# Fitting a minibinder to an exposed β-strand

An exposed β-strand poses a particular chemical problem. Its backbone offers hydrogen bonds to almost any partner strand, so a selective binder must also suit the neighboring side chains, which here mix hydrophobic, polar and basic groups. The target is a carboxypeptidase regulatory-like domain-containing protein from Bordetella, and the binder is a 91-residue minibinder. Every structure and binding outcome here is a prediction, with no measurement behind it.

Target sequence: MMKTIRFRRSLAAMLMFGAGLSVAYADMPPVQHQGPVTFVSGGVGQDESDSMKAAEKDYSLTLLFAQRQGTESVYTADVPVTITDSKGATVLQTTTKGPYLLVQLPPGSYKISSTYNGKEMVHQATVSKGSHSRAVFEWQ

Starting binder: MRVRIELELRHENYIDITEFDVDEDDLEESQDGDTKNYYFKLGGEEYVLAVFPDKSDPSKYGANLYLADNRSKPVASYLDSEKATVKIEKI

Co-folded model of the target and the binder:
């Protein structure tokens, strides 16, 4: 009986799971705080982008920003973002430093306003226990 | 075994992706007319994700997430998308 798998699994998870990276990759942008909200903005260059992709699981919300250039969609930055909760309170206001914005939010409904080249897009996101939300904003 | 339900809703200017990681043993699917339903559990609660074309605009799609014991009021609604797809993968 392979349960001899031992604790592996769970802990194999152990495995490692914590092993090498216990936390975040070395190429992560700085983790930031705005009140109780934890967030990271970046993803410029392959190493940083790969690190942020791997870190998505530690956050409840991923926002990805791009613009259409001809027939291609190209990642962008310098996007002012405002996130408000269902009571209308601003929980995060920042300007992106790269195409990825990772945010840790408690369960709830949020409105996300993002502006690029003077054009505002508003998207409503729901954060649920046990789910991950990802939104990709694309400007023409 | 764990699976990921990925709901992707494409809009003109953005893509909304919501993921639910659930036990495959709890996942059931059904079709009710033009509505596809996905039944699953999260955190001890039972949910239904309903994905459907808009009755008033057949070029649009929507989805509602319900608690299974309250199908009259969704806990999340996703409306007016140009395309709605659900993908289920083992994780």
């Amino acid at each position: 009986m392979m349960k001899t798998i031992r604790f592996r699994r769970s802990l194999a998870a152990m495995l490692m799971f914590g092993a090498g990276l216990s936390v975040a990759y070395a190429d992560m942008p700085p983790v930031q705080h705005q009140g109780p909200v934890t967030f990271v903005s970046g993803g410029v260059g392959q190493d940083e982008s790969d690190s942020m992709k791997a870190a998505e699981k530690d956050y409840s919300l991923t926002l990805l920003f791009a613009q259409r250039q001809g027939t291609e969609s190209v990642y962008t930055a310098d996007v002012p973002v405002t996130i408000t909760d269902s009571k209308g309170a601003t929980v995060l206001q920042t300007t992106t430093k790269g195409p990825y914005l990772l945010v840790q939010l408690p369960p709830g409904s949020y409105k996300i306003s993002s502006t690029y080249n003077g054009k505002e897009m508003v998207h409503q996101a729901t954060v649920s226990k046990g789910s991950h939300s990802r939104a990709v904003f694309e400007w023409q | 075994m764990r699976v990921r339900i990925e709901l992707e809703l494409r809009h003109e200017n953005y893509i909304d992706i919501t993921e639910f990681d659930v036990d495959e043993d709890d996942l059931e699917e059904s079709q009710d007319g033009d509505t596809k339903n996905y039944y699953f559990k999260l955190g001890g609660e039972e949910y239904v994700l309903a994905v459907f074309p808009d009755k008033s605009d057949p070029s649009k799609y929507g989805a509602n997430l319900y608690l299974a014991d309250n199908r009259s009021k969704p806990v999340a609604s996703y409306l007016d998308s140009e395309k709605a797809t659900v993908k289920i993968e083992k994780i």

Initially, binder N13, I15, I17 and E19 pair backbone to backbone with target E138, V136, R134 and H132, respectively. Each design is made from the best one so far, called the parent, and compared with it. Residues belong to the binder unless marked as the target's.

## The flank near target Q124

The interface after E28->K, K36->R and L79->P is predicted to be far more stable. Loop residue P79 rests against target Q124, where leucine had no lasting contact, while positions 28 and 36 stay out of the interface. S77 gains a backbone hydrogen bond to target T126, and Y78 a hydrogen bond to target S128. Proline may stiffen this segment helpfully, though its effect is not isolated. This design becomes the parent.

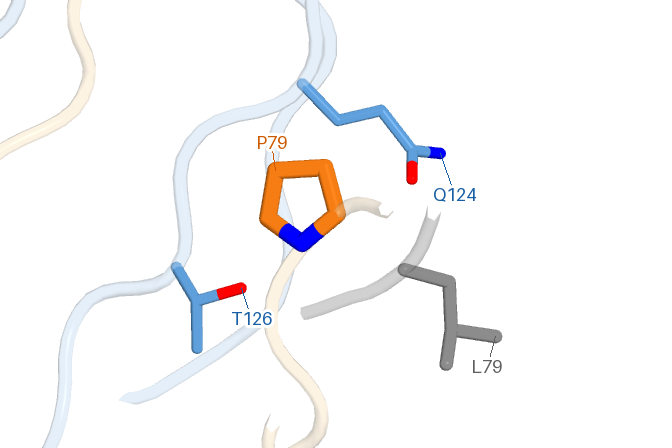
L79->P near target Q124 and T126, with the old side chain gray, the new one orange and target residues blue. These views use one predicted model apiece and draw its polar contacts as dashes; a bond that most other predictions lack is treated as absent in the text.

## The pairing strand and its adjoining loop

Predicted affinity after E19->D and L65->V is greatly reduced. In the parent, E19 on strand 2 forms a salt bridge with target R134, and L65 grazes target S128. The variant cannot be placed reliably, but aspartate, one methylene shorter, may fall short of the arginine.

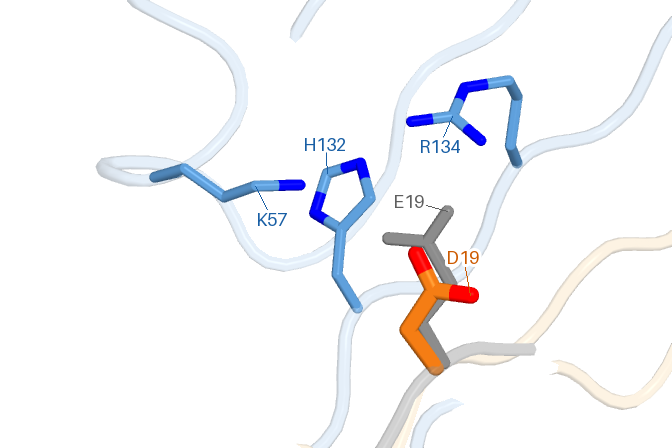
E19->D, overlaid on the parent's pose, beside target H132 and R134.

Should the binder carry R4->P, E19->D and L42->Y, its affinity is expected to fall sharply. No dependable binding mode emerges. Besides shortening residue 19 again, this design adds bulk where L42 skims target K129 and G130. R4 has no steady target partner, but proline could disrupt strand 1.

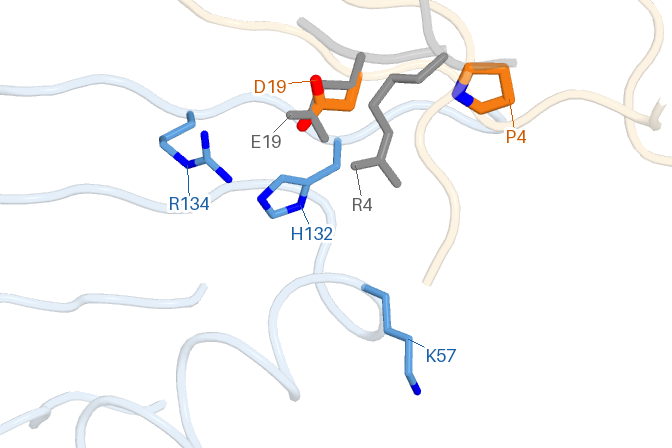
E19->D and R4->P, shown with target H132 and R134.

With Y14->I, L42->Q and Y47->V, modelled binding goes down steeply. The parent's loop residue Y14 lies against target H123, A135 and F137 and hydrogen-bonds to the backbone of target Q124, while L42 and Y47 brush target K129. Isoleucine offers neither ring nor hydroxyl, but the new complex is too uncertain to show which loss matters.

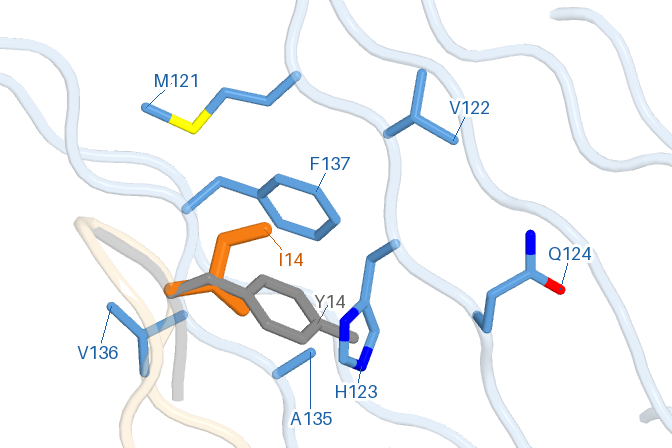
Y14->I among target H123, Q124, A135 and F137.

The modelled interface after Y14->E, D16->F and P79->D is plausibly less stable. The binder sits differently: F16 takes over the patch of target H123, A135 and F137, E14 moves to target M121, and D79 loses proline's contact with target Q124. Supplying a ring from another position apparently does not offset the other changes.

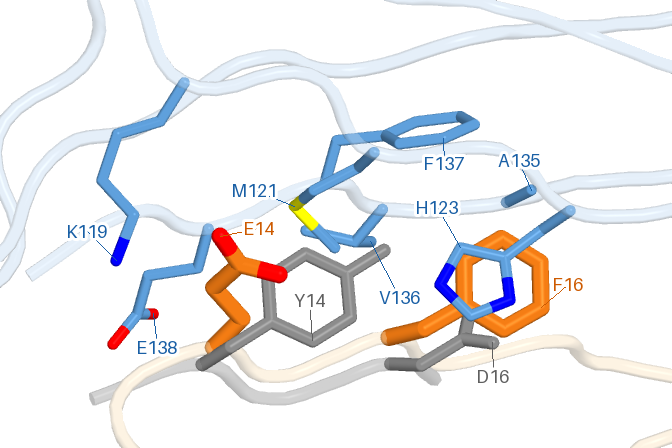
Y14->E and D16->F near target M121, H123, A135 and F137.

Computed affinity after R4->K, I15->V and E19->D is much reduced. Both strand 2 positions keep their backbone hydrogen bonds, and position 4 remains uninvolved. However, V15 loses the packing against target V136, D19 loses the salt bridge to target R134, and Y14 leaves target F137. This suggests that strand pairing needs support from side chains long enough to reach across.

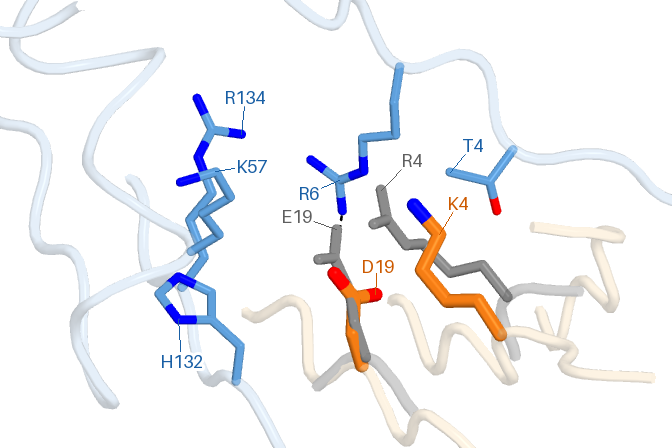
E19->D and R4->K, shown with target R6, H132 and R134.

Should the binder carry I15->R, L42->F and P79->F, its predicted affinity drops heavily, and no convincing complex forms. Arginine puts a charge where I15 meets hydrophobic target V136, a likely mismatch. The phenylalanines may also crowd target G130 and Q124.

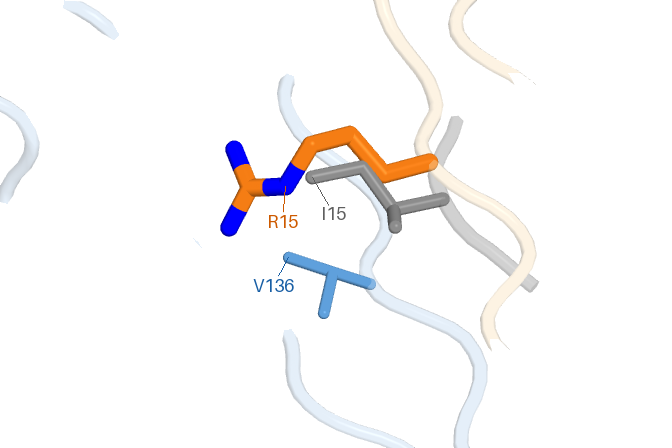
I15->R beside target V136.

## Side chains around target H123 to R134

With F20->Y, Y47->K and Y78->E, predicted binding goes down markedly. Y20 still meets target S131, but K47 loses a light touch on target K129, whose charge may repel it. E78 gives up tyrosine's contacts with target T126 and S128. The binder shifts and loses the S77 hydrogen bond, and new packing by D16 and A76 does not appear to compensate.

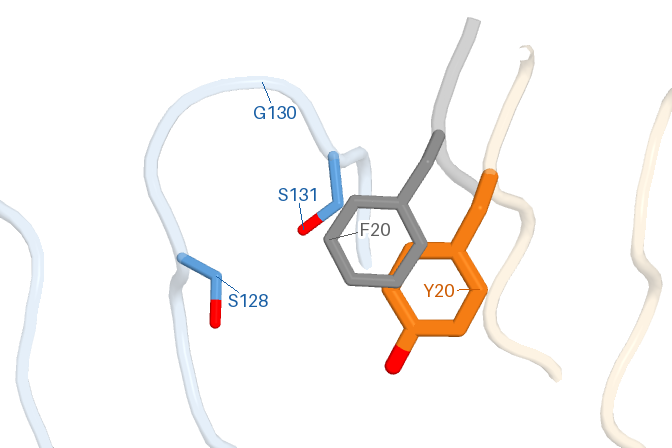
F20->Y beside target S128, G130 and S131.

The interface after D16->E, F20->Y and A76->S is predicted to be less stable. In a different pose, E16 and S76 replace glancing contacts with hydrogen bonds to target H123 and T126, respectively, while Y20 leaves target S131. Extra hydrogen bonds need not pay, since polar groups must shed water to make them.

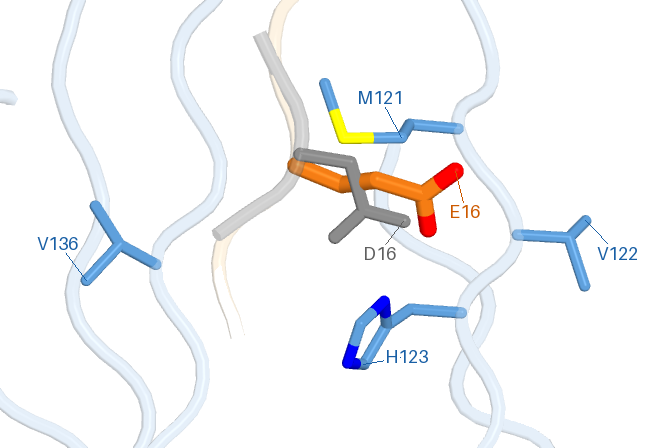
D16->E near target M121, H123 and V136.

Expected affinity after I17->V, S77->P and Y78->W is far lower, with no trustworthy pose. Valine trims the side chain lying against target R134. On strand 7, proline lacks an amide hydrogen and may disturb the backbone bond to target T126, while tryptophan lacks the hydroxyl suited to target S128.

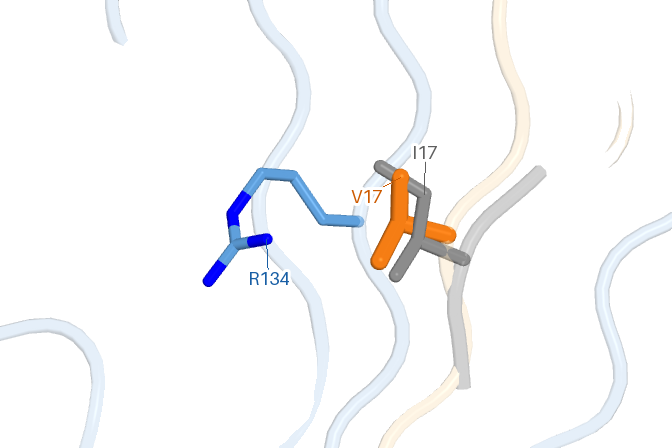
I17->V beside target R134.

## The target loop from S128 to S131

Should the binder carry Y39->S, L42->A and V75->I, its affinity is predicted to rise. A42 on strand 4 settles against target G130, which leucine only skimmed; I75 now brushes target S128, and position 39 stays clear. As the binder shifts, F20 reaches target G130 and E45 forms a salt bridge with target K129, although S77 and Y78 release target T126 and S128. The smaller alanine may let this loop approach more closely. All three substitutions pass into the new parent.

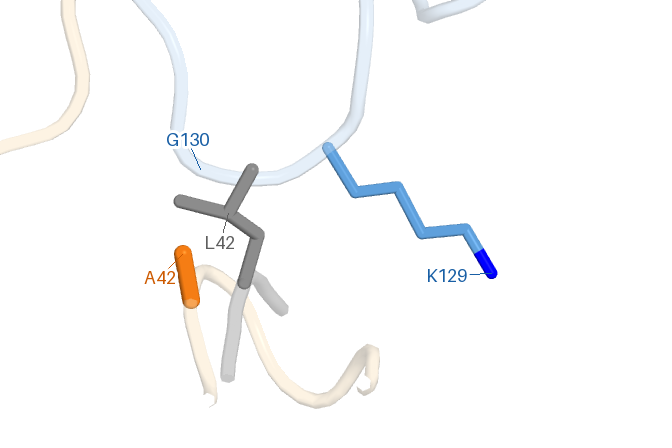
L42->A beside target K129 and G130.

With F20->V and K90->W, computed binding goes down sharply, and the binder's placement becomes uncertain. The parent's F20 covers target G130 and S131, whereas K90 has no regular partner. Glycine leaves backbone exposed for a flat ring to lie on, and valine probably cannot cover it.

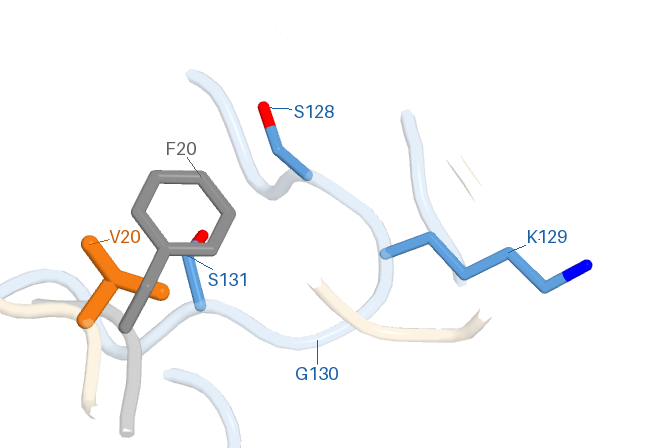
F20->V against the target loop from S128 to S131.

The modelled interface after F20->V and Y38->R is far less stable, again without a reliable pose. Y38 makes no sustained target contact, though it could support the fold. The repeated loss points toward the missing F20 ring, without isolating it.

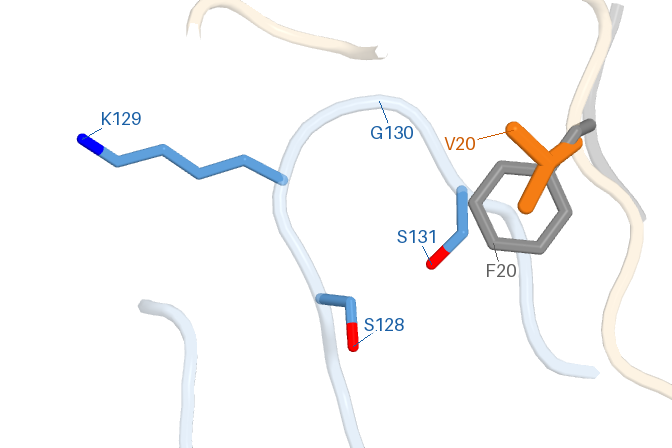
F20->V near target K129, G130 and S131.

## The loops at either end of the interface

Predicted affinity after Y14->E, Y47->F and K90->E is greatly reduced, leaving the complex unresolved. Glutamate brings charge to the ring's site on target H123 and F137. On strand 5, phenylalanine removes the hydroxyl that Y47 offers to the backbone of target K129. Either could matter more than the change at noncontacting K90.

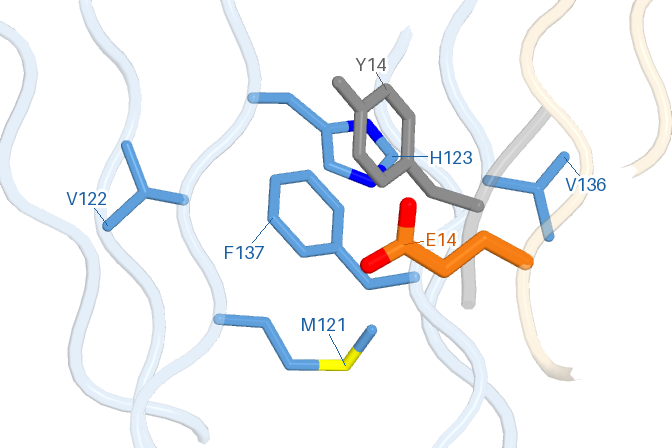
Y14->E near target H123 and F137.

Should the binder carry H11->P, A42->L and S72->D, its affinity is expected to fall a long way. No credible arrangement is found. Leucine was tolerated at 42 earlier, but may no longer fit against target G130. H11 and S72 lack steady target contacts, so contacts cannot explain any part they play.

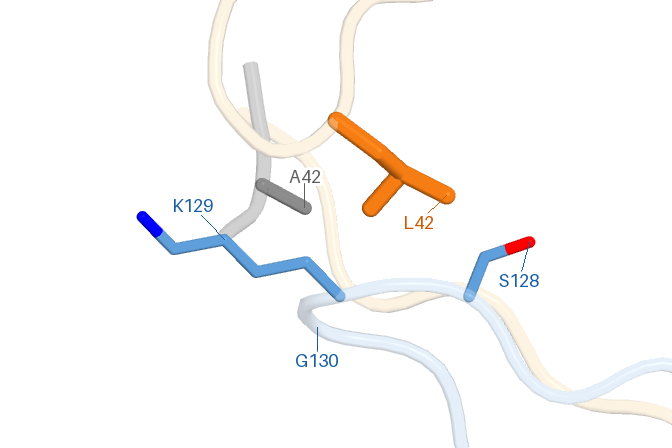
A42->L beside target S128, K129 and G130.

With Y14->N, S59->N and K90->R, modelled binding goes down. N14 hydrogen-bonds to target H123 and the backbone of target V136, but loses tyrosine's packing on target F137. The binder shifts and H11 meets target H123, while positions 59 and 90 remain uninvolved. The new polar contacts may not repay the cost of desolvating asparagine.

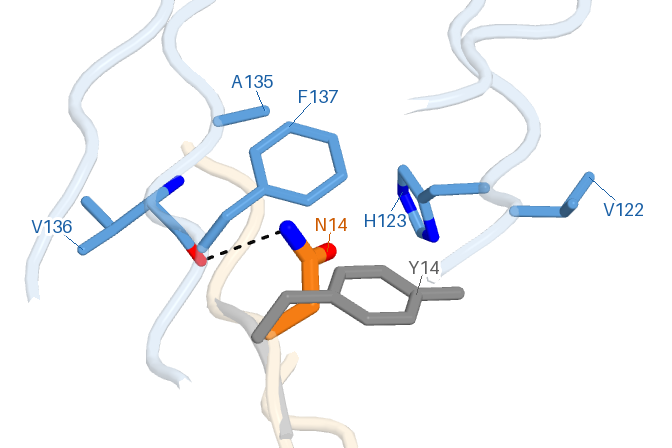
Y14->N among target H123, V136 and F137.

The interface after Y14->G and K87->R is predicted to be more stable. G14 trades the ring's packing for faint contacts with target H123, V136 and E138, and R87 newly grazes target R6. Meanwhile H11 packs against target H123, and N13 gains hydrogen bonds to target H123 and the backbone of target V122. Glycine may permit a loop shape that isoleucine, glutamate and asparagine do not, although R87 could contribute. Both substitutions are carried forward.

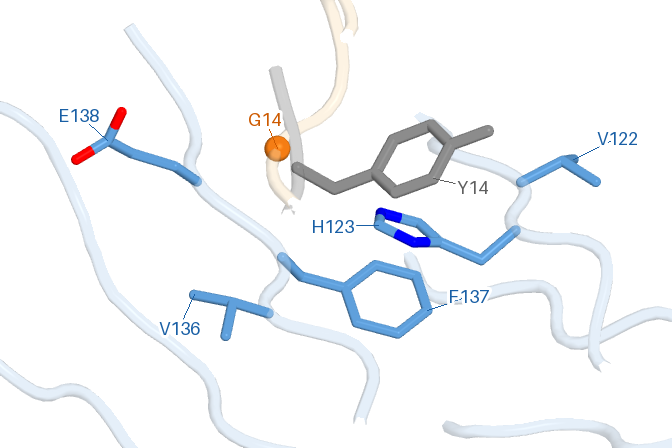
Y14->G near target V122, H123, V136 and E138.

Computed affinity after E19->K, F20->V and Y47->R is severely reduced, with no well-defined pose. In this parent, E19 pairs with target H132 through its backbone, while F20 and Y47 hold the target loop from S128 to S131. Both rings disappear, and the added positive charges may be repelled by target K129 and R134.

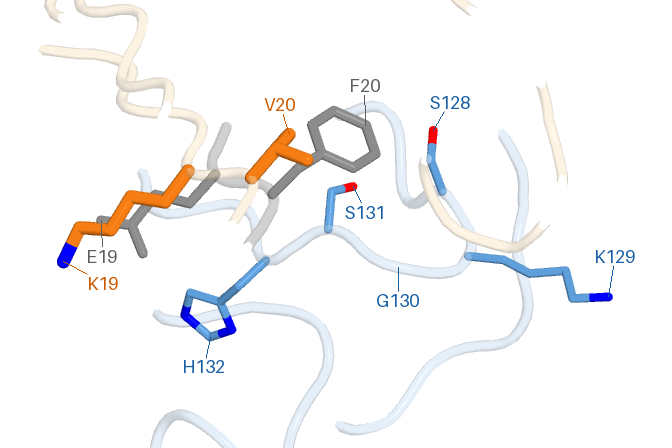
E19->K and F20->V beside target residues S128 to H132.

## The whole interface

The best design overall combines Y14->G, E28->K, K36->R, Y39->S, L42->A, V75->I, L79->P and K87->R. It has a confidently modelled interface and is predicted to bind far better than the starting binder.

Final binder: MRVRIELELRHENGIDITEFDVDEDDLKESQDGDTRNYSFKAGGEEYVLAVFPDKSDPSKYGANLYLADNRSKPIASYPDSEKATVRIEKI

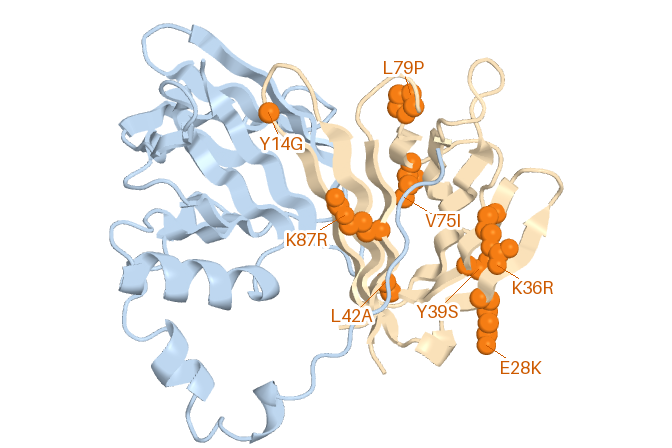
The final complex, with the target pale blue, the binder pale orange and side chains that differ from the start as orange spheres.

The predictions favor backbone pairing through N13, I15, I17 and E19, with the isoleucines lying against target V136 and R134. They favor glutamate at 19, although its salt bridge is absent from the final model. Around target S128 to S131, they favor aromatic F20 and Y47, a small residue at 42, and acidic E45 opposite target K129. Near target H123, they favor glycine at 14, with H11, N13 and D16 making the contacts.

Because substitutions come in groups, each preference is an inference. On that basis, the predictions argue against shortening the side chains at 15, 17 and 19, removing the rings at 20 and 47, placing charge at 14 or 15, and adding positive charge beside target K129 or R134.